Scientist: The target is a Tat pathway signal sequence domain protein from Rhodobacterales, possibly just one domain of it.

Its sequence is: MMNVSRMTGFAAALAMSMAGVTTASAQDAAAEFSLELNNAAETSAGDCRLTFVASNGLGQDLGDIAYEVAVFDGSGIVSRILVLELGSLTEGKTKVLQFDLAGQPCSNTSRIIVNAVAACTLADGTVAGDLCLSGLAAGSRGAIQFGI

The starting minibinder, 81 residues long, is: MSKKEIAEKFGEKFVKILKAAIKLDAEGFEKNFEELKKFAKENGLSHAEVANLARKIMGENVGQYEKEPFDEFIDDLMEDD

A model of the two together, with the target as the first chain:
Amino acid sequence: MMNVSRMTGFAAALAMSMAGVTTASAQDAAAEFSLELNNAAETSAGDCRLTFVASNGLGQDLGDIAYEVAVFDGSGIVSRILVLELGSLTEGKTKVLQFDLAGQPCSNTSRIIVNAVAACTLADGTVAGDLCLSGLAAGSRGAIQFGI
Amino acid sequence: MSKKEIAEKFGEKFVKILKAAIKLDAEGFEKNFEELKKFAKENGLSHAEVANLARKIMGENVGQYEKEPFDEFIDDLMEDD
Repeated sequence: MMNVSRMTGFAAALAMSMAGVTTASAQDAAAEFSLELNNAAETSAGDCRLTFVASNGLGQDLGDIAYEVAVFDGSGIVSRILVLELGSLTEGKTKVLQFDLAGQPCSNTSRIIVNAVAACTLADGTVAGDLCLSGLAAGSRGAIQFGI
Repeated sequence: MSKKEIAEKFGEKFVKILKAAIKLDAEGFEKNFEELKKFAKENGLSHAEVANLARKIMGENVGQYEKEPFDEFIDDLMEDD
């Protein structure tokens, strides 16, 4: 049935994950939005829990920032494309967020790239255009590569 | 109806769909899906406008989601019957 199929497909899009609840200070010397894959850890469920540290050094308060990312498996094949919601982030603040790669362990995850900007608005609701891409500094501390 | 009113009402209807999906409520999902489809048509919303409004609501209510099923949902919503 088409309607049941639509709900099933939409429910699959709702891969619920925990958003990070702590902030950590990050040093931003340049005018940039810093997004660092700070840690990747296997969960008991067999998922890869990614910890990102986001720091807003763009000089403007962000009302909504989200990135579309492509995730590569251990063979270098794109296994999924996700939209990661980072939420709001005022100038000068750092936020820690966690996302689980459901059904995909860290040992089968080689690389993550920022494929596109999914949302980029200032705190007043103004669409900020290219700011969140042109100002993005993406990096990784660990074995899983993270970049543009 | 103003752009602000359209966005507000769209959001209210979309959240009902999200809640139905989370609860695995197929009947509620179908009802609210058809209501949102009708709302989008009645207000002449383009595919891009619907996608942008829906993405905002997703960002306000979930931390991550799979791109392809979301895109398919928007395509189905905007499909002419």

What does the site look like?

Colleague: It has two parts. The binder's helices gather around a target helix bearing R6, M7, F10 and L14, while binder residues 63 to 67 pair, backbone to backbone, with the target strand running from I81 to E85. All structures and outcomes here are computed predictions, not experimental measurements.

Scientist: The first trial makes the binder mutations H47->K and P69->A. Is any binding penalty predicted?

Colleague: Yes, a large predicted penalty. H47 has no steady target contact, whereas P69 rests against target A13, and the variant cannot be placed with confidence. Proline's rigid ring may help shape the chain just after the paired strand, but this trial cannot separate the two mutations.

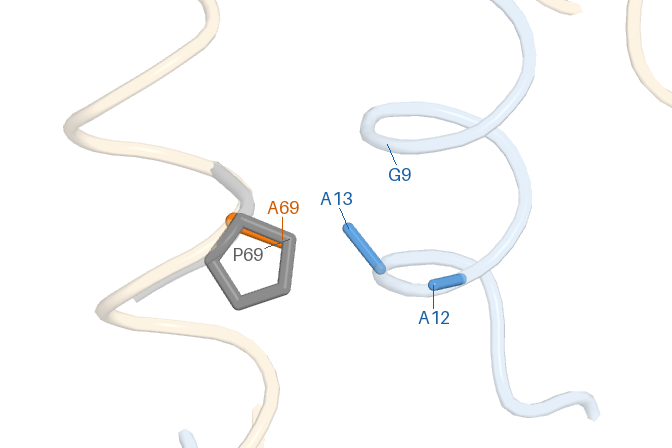
P69->A overlaid on the starting pose near target G9, A12 and A13, with the old side chain gray, the new one orange and target residues blue. Throughout, dashed lines are the polar contacts of just the one model drawn; the discussion ignores those that don't recur across predictions.

Scientist: Are L18->F and E66->Y expected to increase affinity?

Colleague: No, a large decrease is expected. L18 sits against target F10 and L14, and E66 forms a salt bridge with target R80. No reliable pose emerges for the variant. Tyrosine removes the charge that suits R80, and phenylalanine might crowd the target helix.

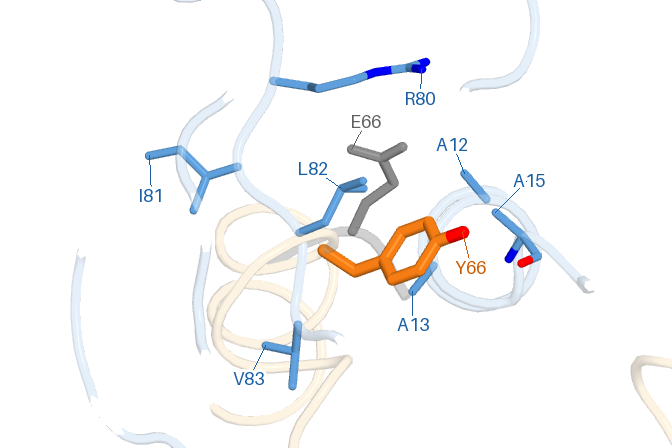
E66->Y overlaid on the starting pose near target A13, R80 and L82.

Scientist: Does the variant with L24->F and K67->R enhance modelled binding?

Colleague: No, it reduces predicted binding. Loop position 24 makes no lasting contact either way. R67 keeps lysine's contacts with target E68 and I81, adding a salt bridge to E68 and packing against target V83. Those apparent gains don't explain the decline.

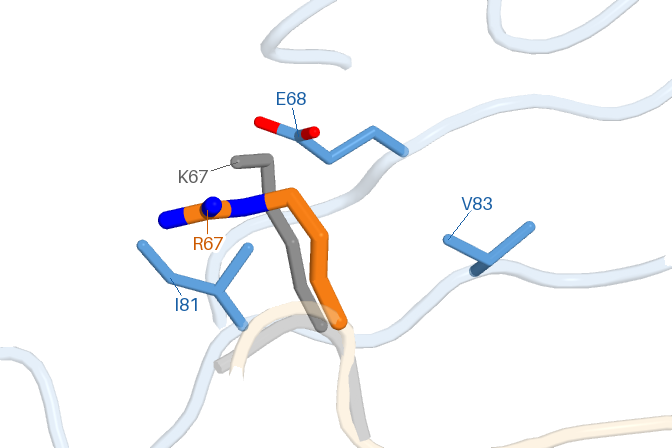
K67->R beside target E68, I81 and V83.

Scientist: Would A21->F with E34->K be expected to bind any differently from the incumbent, the best design so far?

Colleague: No, essentially no differently in the prediction. Position 21 loses its contact with target F10, and position 34 its salt bridge with target R6. Both interactions therefore seem dispensable. The starting design remains the incumbent.

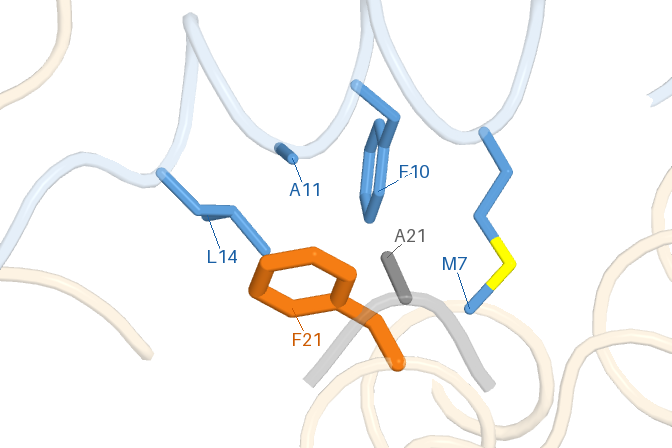
A21->F near target M7, F10, A11 and L14.

Scientist: Is the variant with H47->K and Q64->L predicted to be worse at binding?

Colleague: No, it is predicted to be far better, and both mutations carry forward. Position 47 stays out of contact. On the binder's strand, Q64 touches target F99 and hydrogen bonds to the backbone of target D100. Leucine gives up that bond but nestles among target L82, L84 and F99. Binder R55 and Y65 also gain contacts with target E85. Covering that hydrophobic patch is the likely benefit, though Q64->L isn't tested alone.

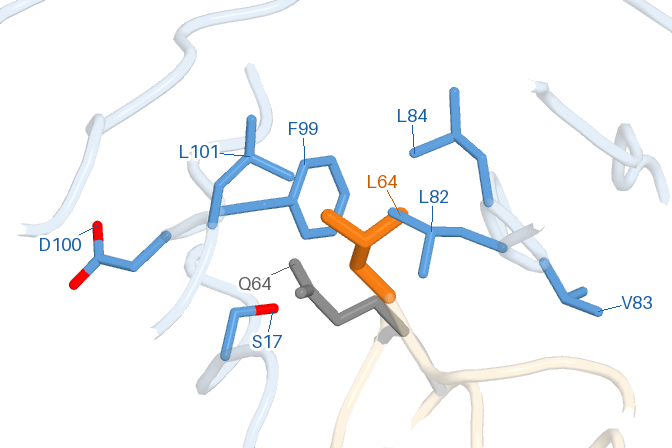
Q64->L among target L82, L84, F99 and D100.

Scientist: Would the A51->F variant be expected to bind less well?

Colleague: No, better binding is expected, and it becomes the incumbent. Neither residue at this position in the third helix steadily touches the target, and binder R55 loses its packing against target E85. The contacts leave the gain unexplained.

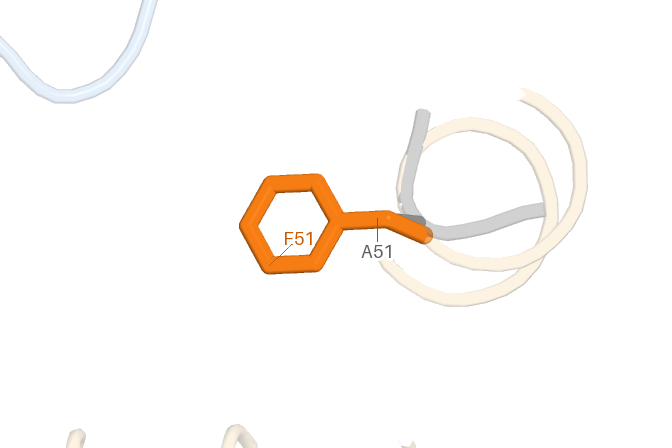
A51->F, with no target residue close enough to draw.

Scientist: Any computed binding penalty from I57->A?

Colleague: None is predicted, and no bonus either, so the incumbent stays. Position 57, also in the third helix, has no steady target contact before or after, which fits its tolerance of a smaller side chain.

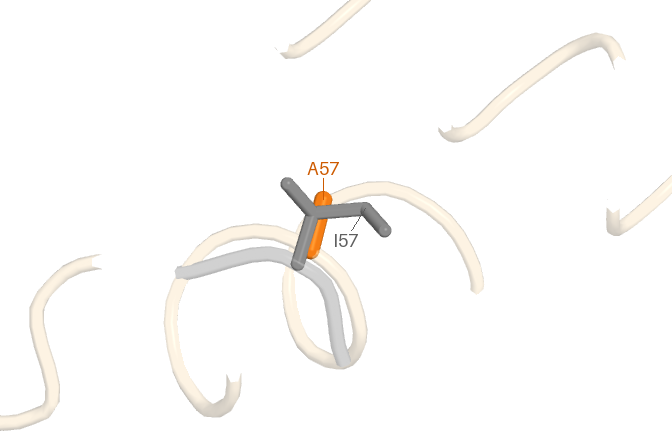
I57->A, with no target residue near enough to show.

Scientist: Are G63->Q and L64->Y expected to raise affinity?

Colleague: No, a steep drop is expected. Q63 keeps the backbone hydrogen bond to target E85 and reaches target L97. Y64 retains leucine's partners, adding target A15 and a bond to the backbone of target D100. More contact evidently needn't mean a better fit. Perhaps the loop needs glycine's flexibility, or tyrosine is too bulky and polar for the patch.

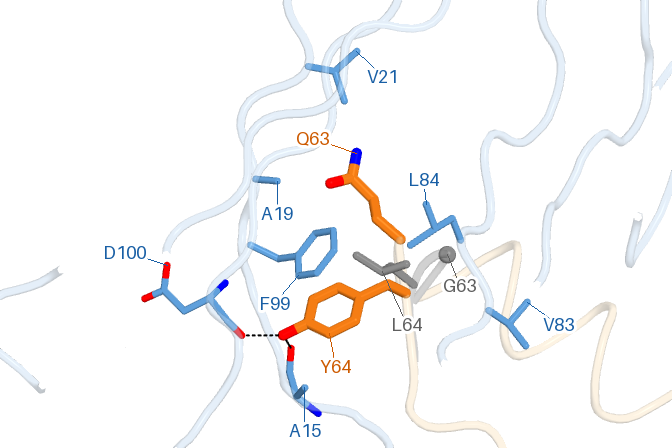
G63->Q and L64->Y near target A15, L84, F99 and D100.

Scientist: Does combining Y65->F and E66->F enhance modelled binding?

Colleague: No, it sharply reduces predicted binding, leaving no dependable pose. Y65 hydrogen bonds to target E85, and E66 pairs with target R80. Phenylalanine offers neither a hydroxyl nor a charge, so either loss could matter.

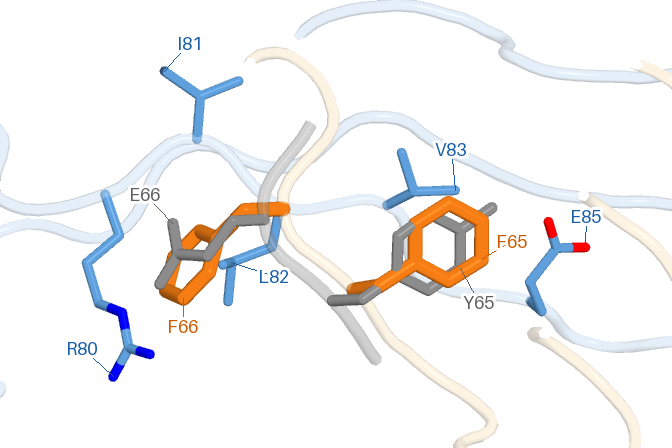
Y65->F and E66->F overlaid on the incumbent's pose near target R80, V83 and E85.

Scientist: Would G59->R leave predicted binding any different?

Colleague: No, modelled binding is about the same, and the mutation isn't kept. Glycine, in the third helix, only grazes target E85. Arginine lies against target E85 and G87 and forms a salt bridge with target D64. The cost of immobilizing and desolvating a long, charged side chain may cancel the benefit.

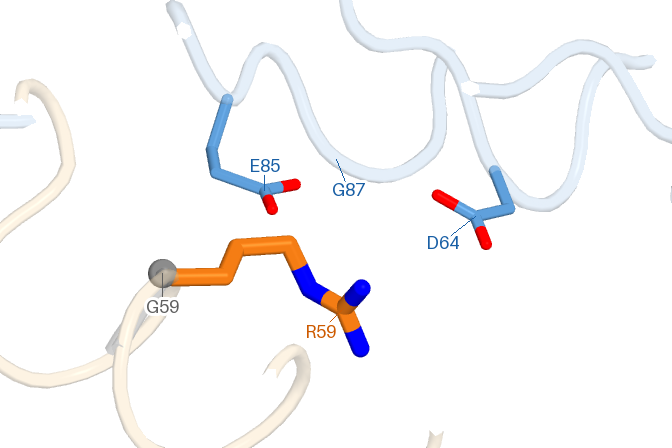
G59->R beside target D64, E85 and G87.

Scientist: Is the variant with E66->D and K67->N expected to be worse than the incumbent?

Colleague: Yes, it is predicted to be worse. D66 preserves the salt bridge with target R80 and the contact with target L82. N67 keeps the backbone bond to target I81 and hydrogen bonds to target E68, but loses lysine's packing against target E68 and V83. Lost reach and positive charge may be responsible, though the shorter acid could contribute.

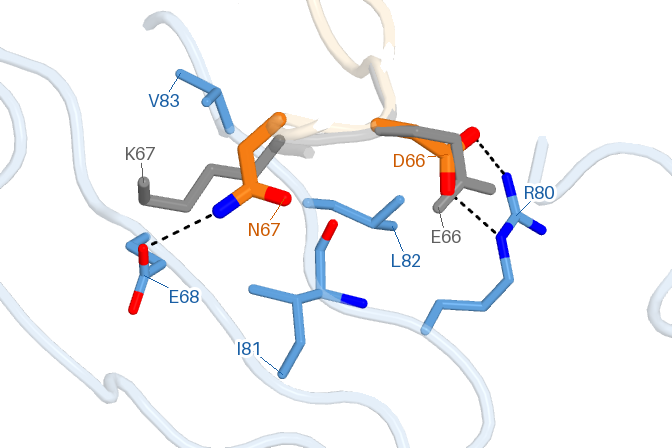
E66->D and K67->N beside target E68, R80, I81 and V83.

Scientist: Would weaker binding be expected from R55->K with K67->E?

Colleague: Yes, much weaker binding is predicted, and the variant's placement is uncertain. In the incumbent, R55 forms salt bridges with target D64 and E85, while K67 lies against target E68. Glutamate at 67 probably repels that acid, and lysine at 55 may span two partners less well than arginine's broad tip.

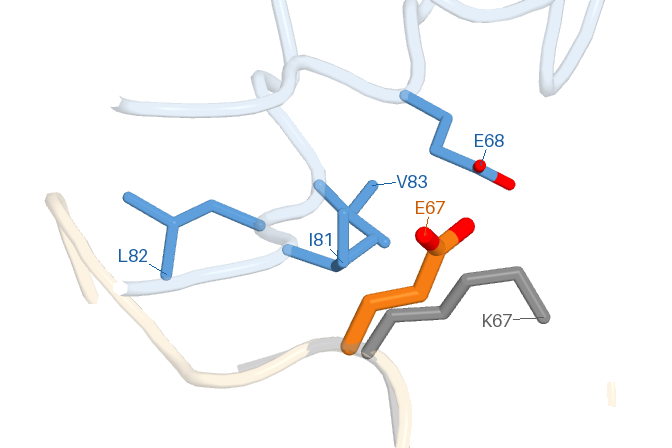
K67->E overlaid on the incumbent's pose near target E68, I81 and V83.

Scientist: Any computed penalty from R55->E together with E66->R?

Colleague: Yes, a heavy predicted penalty, with no trustworthy pose. Both mutations reverse a salt-bridging charge. In the incumbent's arrangement, E55 would face target D64 and E85, and R66 would face target R80, so repulsion is plausible at both places.

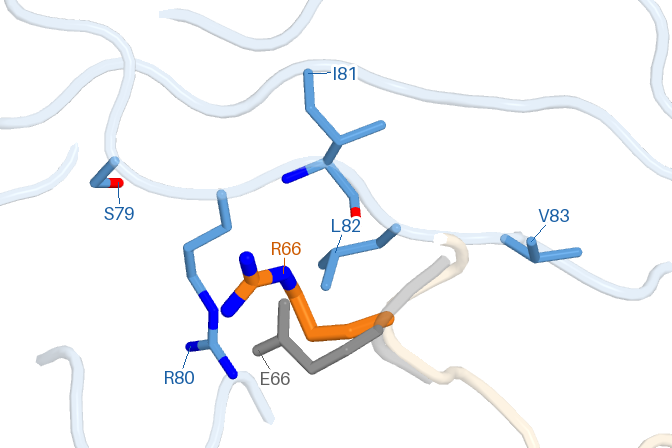
E66->R overlaid on the incumbent's pose near target R80 and L82.

Scientist: Are I57->S and L64->I expected to increase affinity?

Colleague: Yes, an increase is expected, and both join the incumbent. Position 57 remains out of contact. I64 keeps target L82, L84 and F99, adds target F52, L97 and Q98, and makes a backbone hydrogen bond to target S17. Meanwhile, K67 gains a salt bridge with target E68, and E66 loses its packing against target L82. Isoleucine branches closer to the backbone, which suits strands and may fit this patch better, although serine's share isn't isolated.

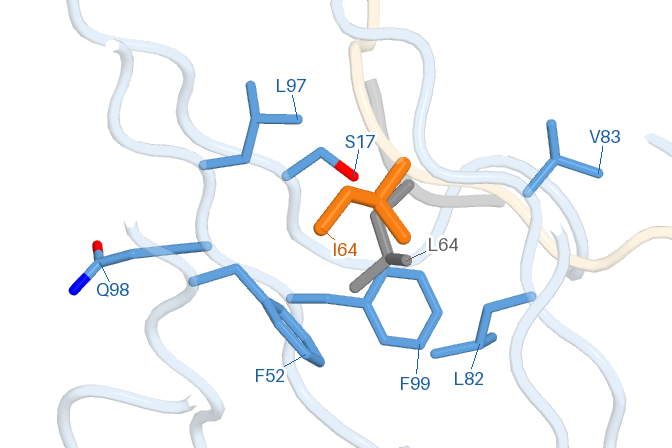
L64->I among target S17, F52, L82, L97, Q98 and F99.

Scientist: Does R55->E on its own enhance modelled binding?

Colleague: No, it greatly reduces predicted binding. The salt bridges to target D64 and E85 disappear, and the new glutamate sits near the like charge of E85. Binder Y65 also loses its hold on that target residue. This single mutation supports the idea that an acid at 55 conflicts with the acidic surface opposite.

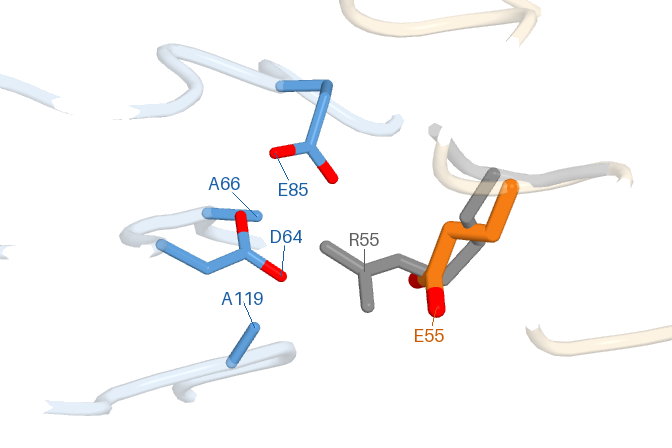
R55->E near target D64, A66, E85 and A119.

Scientist: Would R55->E paired with Y65->G be expected to bind any differently from the incumbent?

Colleague: Yes, far more weakly in the prediction, without a convincing pose. Besides the charge reversal, the binder loses the ring lying against target V83 and E85, and glycine may loosen its strand. Since R55->E is so damaging alone, glycine's contribution is unclear.

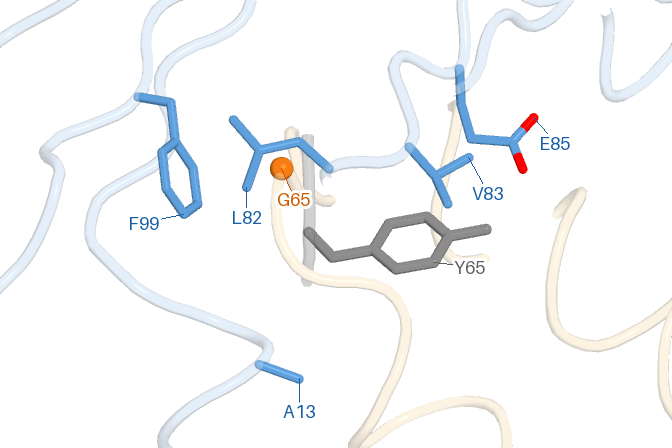
Y65->G overlaid on the incumbent's pose near target V83 and E85.

Scientist: Is the variant with G59->N and Y65->A expected to be worse at binding?

Colleague: Yes, it is predicted to be far worse, and it can't be positioned reliably. G59 only brushes target E85, and arginine is tolerated there in an earlier trial. Suspicion thus falls on alanine, which lacks tyrosine's ring for packing against target V83 and E85, and its hydrogen-bonding hydroxyl. An effect of asparagine remains possible.

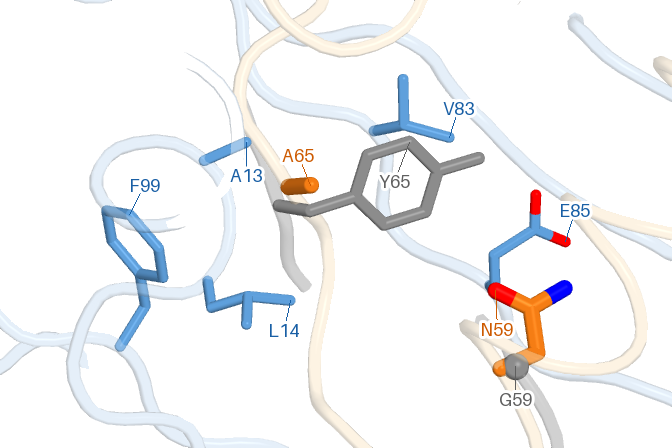
G59->N and Y65->A overlaid on the incumbent's pose near target L14, V83 and E85.

Scientist: Would the G63->Y variant be expected to bind less well?

Colleague: Yes, weaker binding is predicted. Tyrosine keeps the backbone bond to target E85 and adds contacts with target A19 and L97, so the contacts alone don't account for it. As with glutamine here, a side chain may hinder a loop shape that glycine adopts easily.

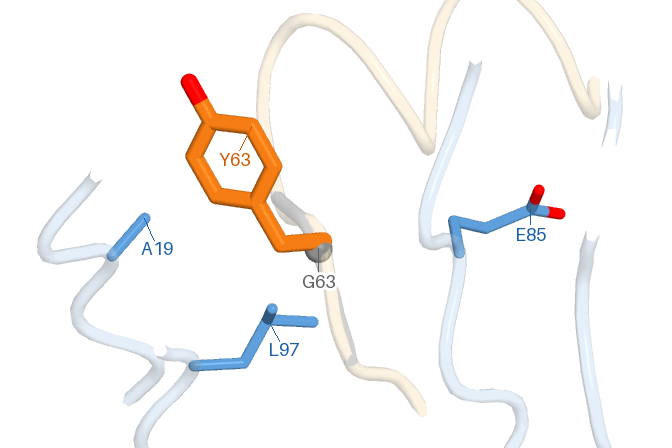
G63->Y beside target A19, E85 and L97.

Scientist: Any modelled binding penalty from I64->K?

Colleague: Yes, a large one is predicted. Lysine still touches target L82, L84 and F99 and picks up A15, but loses target F52, L97, Q98 and the bond to S17. Binder E66 regains target L82, while K67 loses its salt bridge with target E68. Placing a charge among hydrophobic side chains is probably costly.

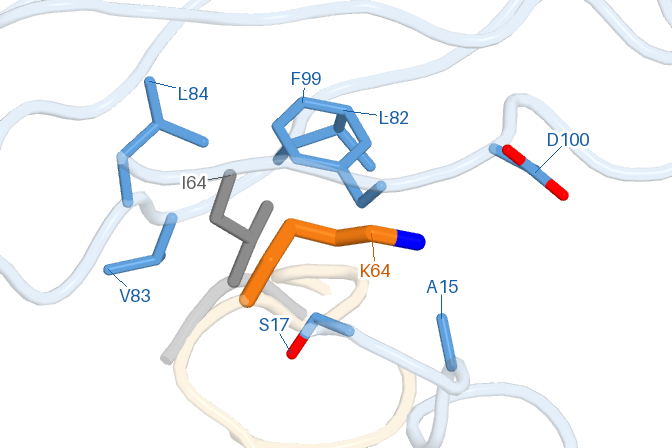
I64->K among target A15, S17, L82, L84 and F99.

Scientist: Which design comes out best overall?

Colleague: The one carrying H47->K, A51->F, I57->S and Q64->I, the last by way of leucine. It is predicted to bind far better than the start, with a confidently modelled interface.

Its sequence is: MSKKEIAEKFGEKFVKILKAAIKLDAEGFEKNFEELKKFAKENGLSKAEVFNLARKSMGENVGIYEKEPFDEFIDDLMEDD

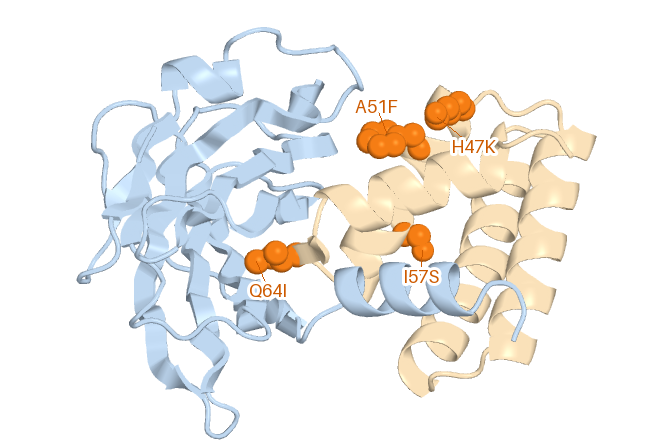
The final complex, with the target pale blue, the binder pale orange and side chains that differ from the start as orange spheres.

Scientist: So what does this target want from a binder?

Colleague: The predictions favor backbone pairing with target I81, V83 and E85, and a branched hydrophobic side chain at binder position 64, facing target L82, L84 and F99. Isoleucine appears in the best design, flanked by glycine at 63 and tyrosine at 65. They also favor matched charges: binder R55 against target D64 and E85, binder E66 against target R80, and binder K67 against target E68.

Around the target helix, binder F14, I17, L18, F29 and F73 enclose target F10, and binder P69 meets target A13, though none is tested singly. Phenylalanine at binder position 51 helps for reasons the contacts don't reveal.

The predictions disfavor reversing those matched charges, putting lysine at 64 or adding bulk at 63. Every variant lacking Y65 also fares badly, though always alongside another mutation. Extra contacts alone are a poor guide, since several variants gain them with no improvement in predicted binding.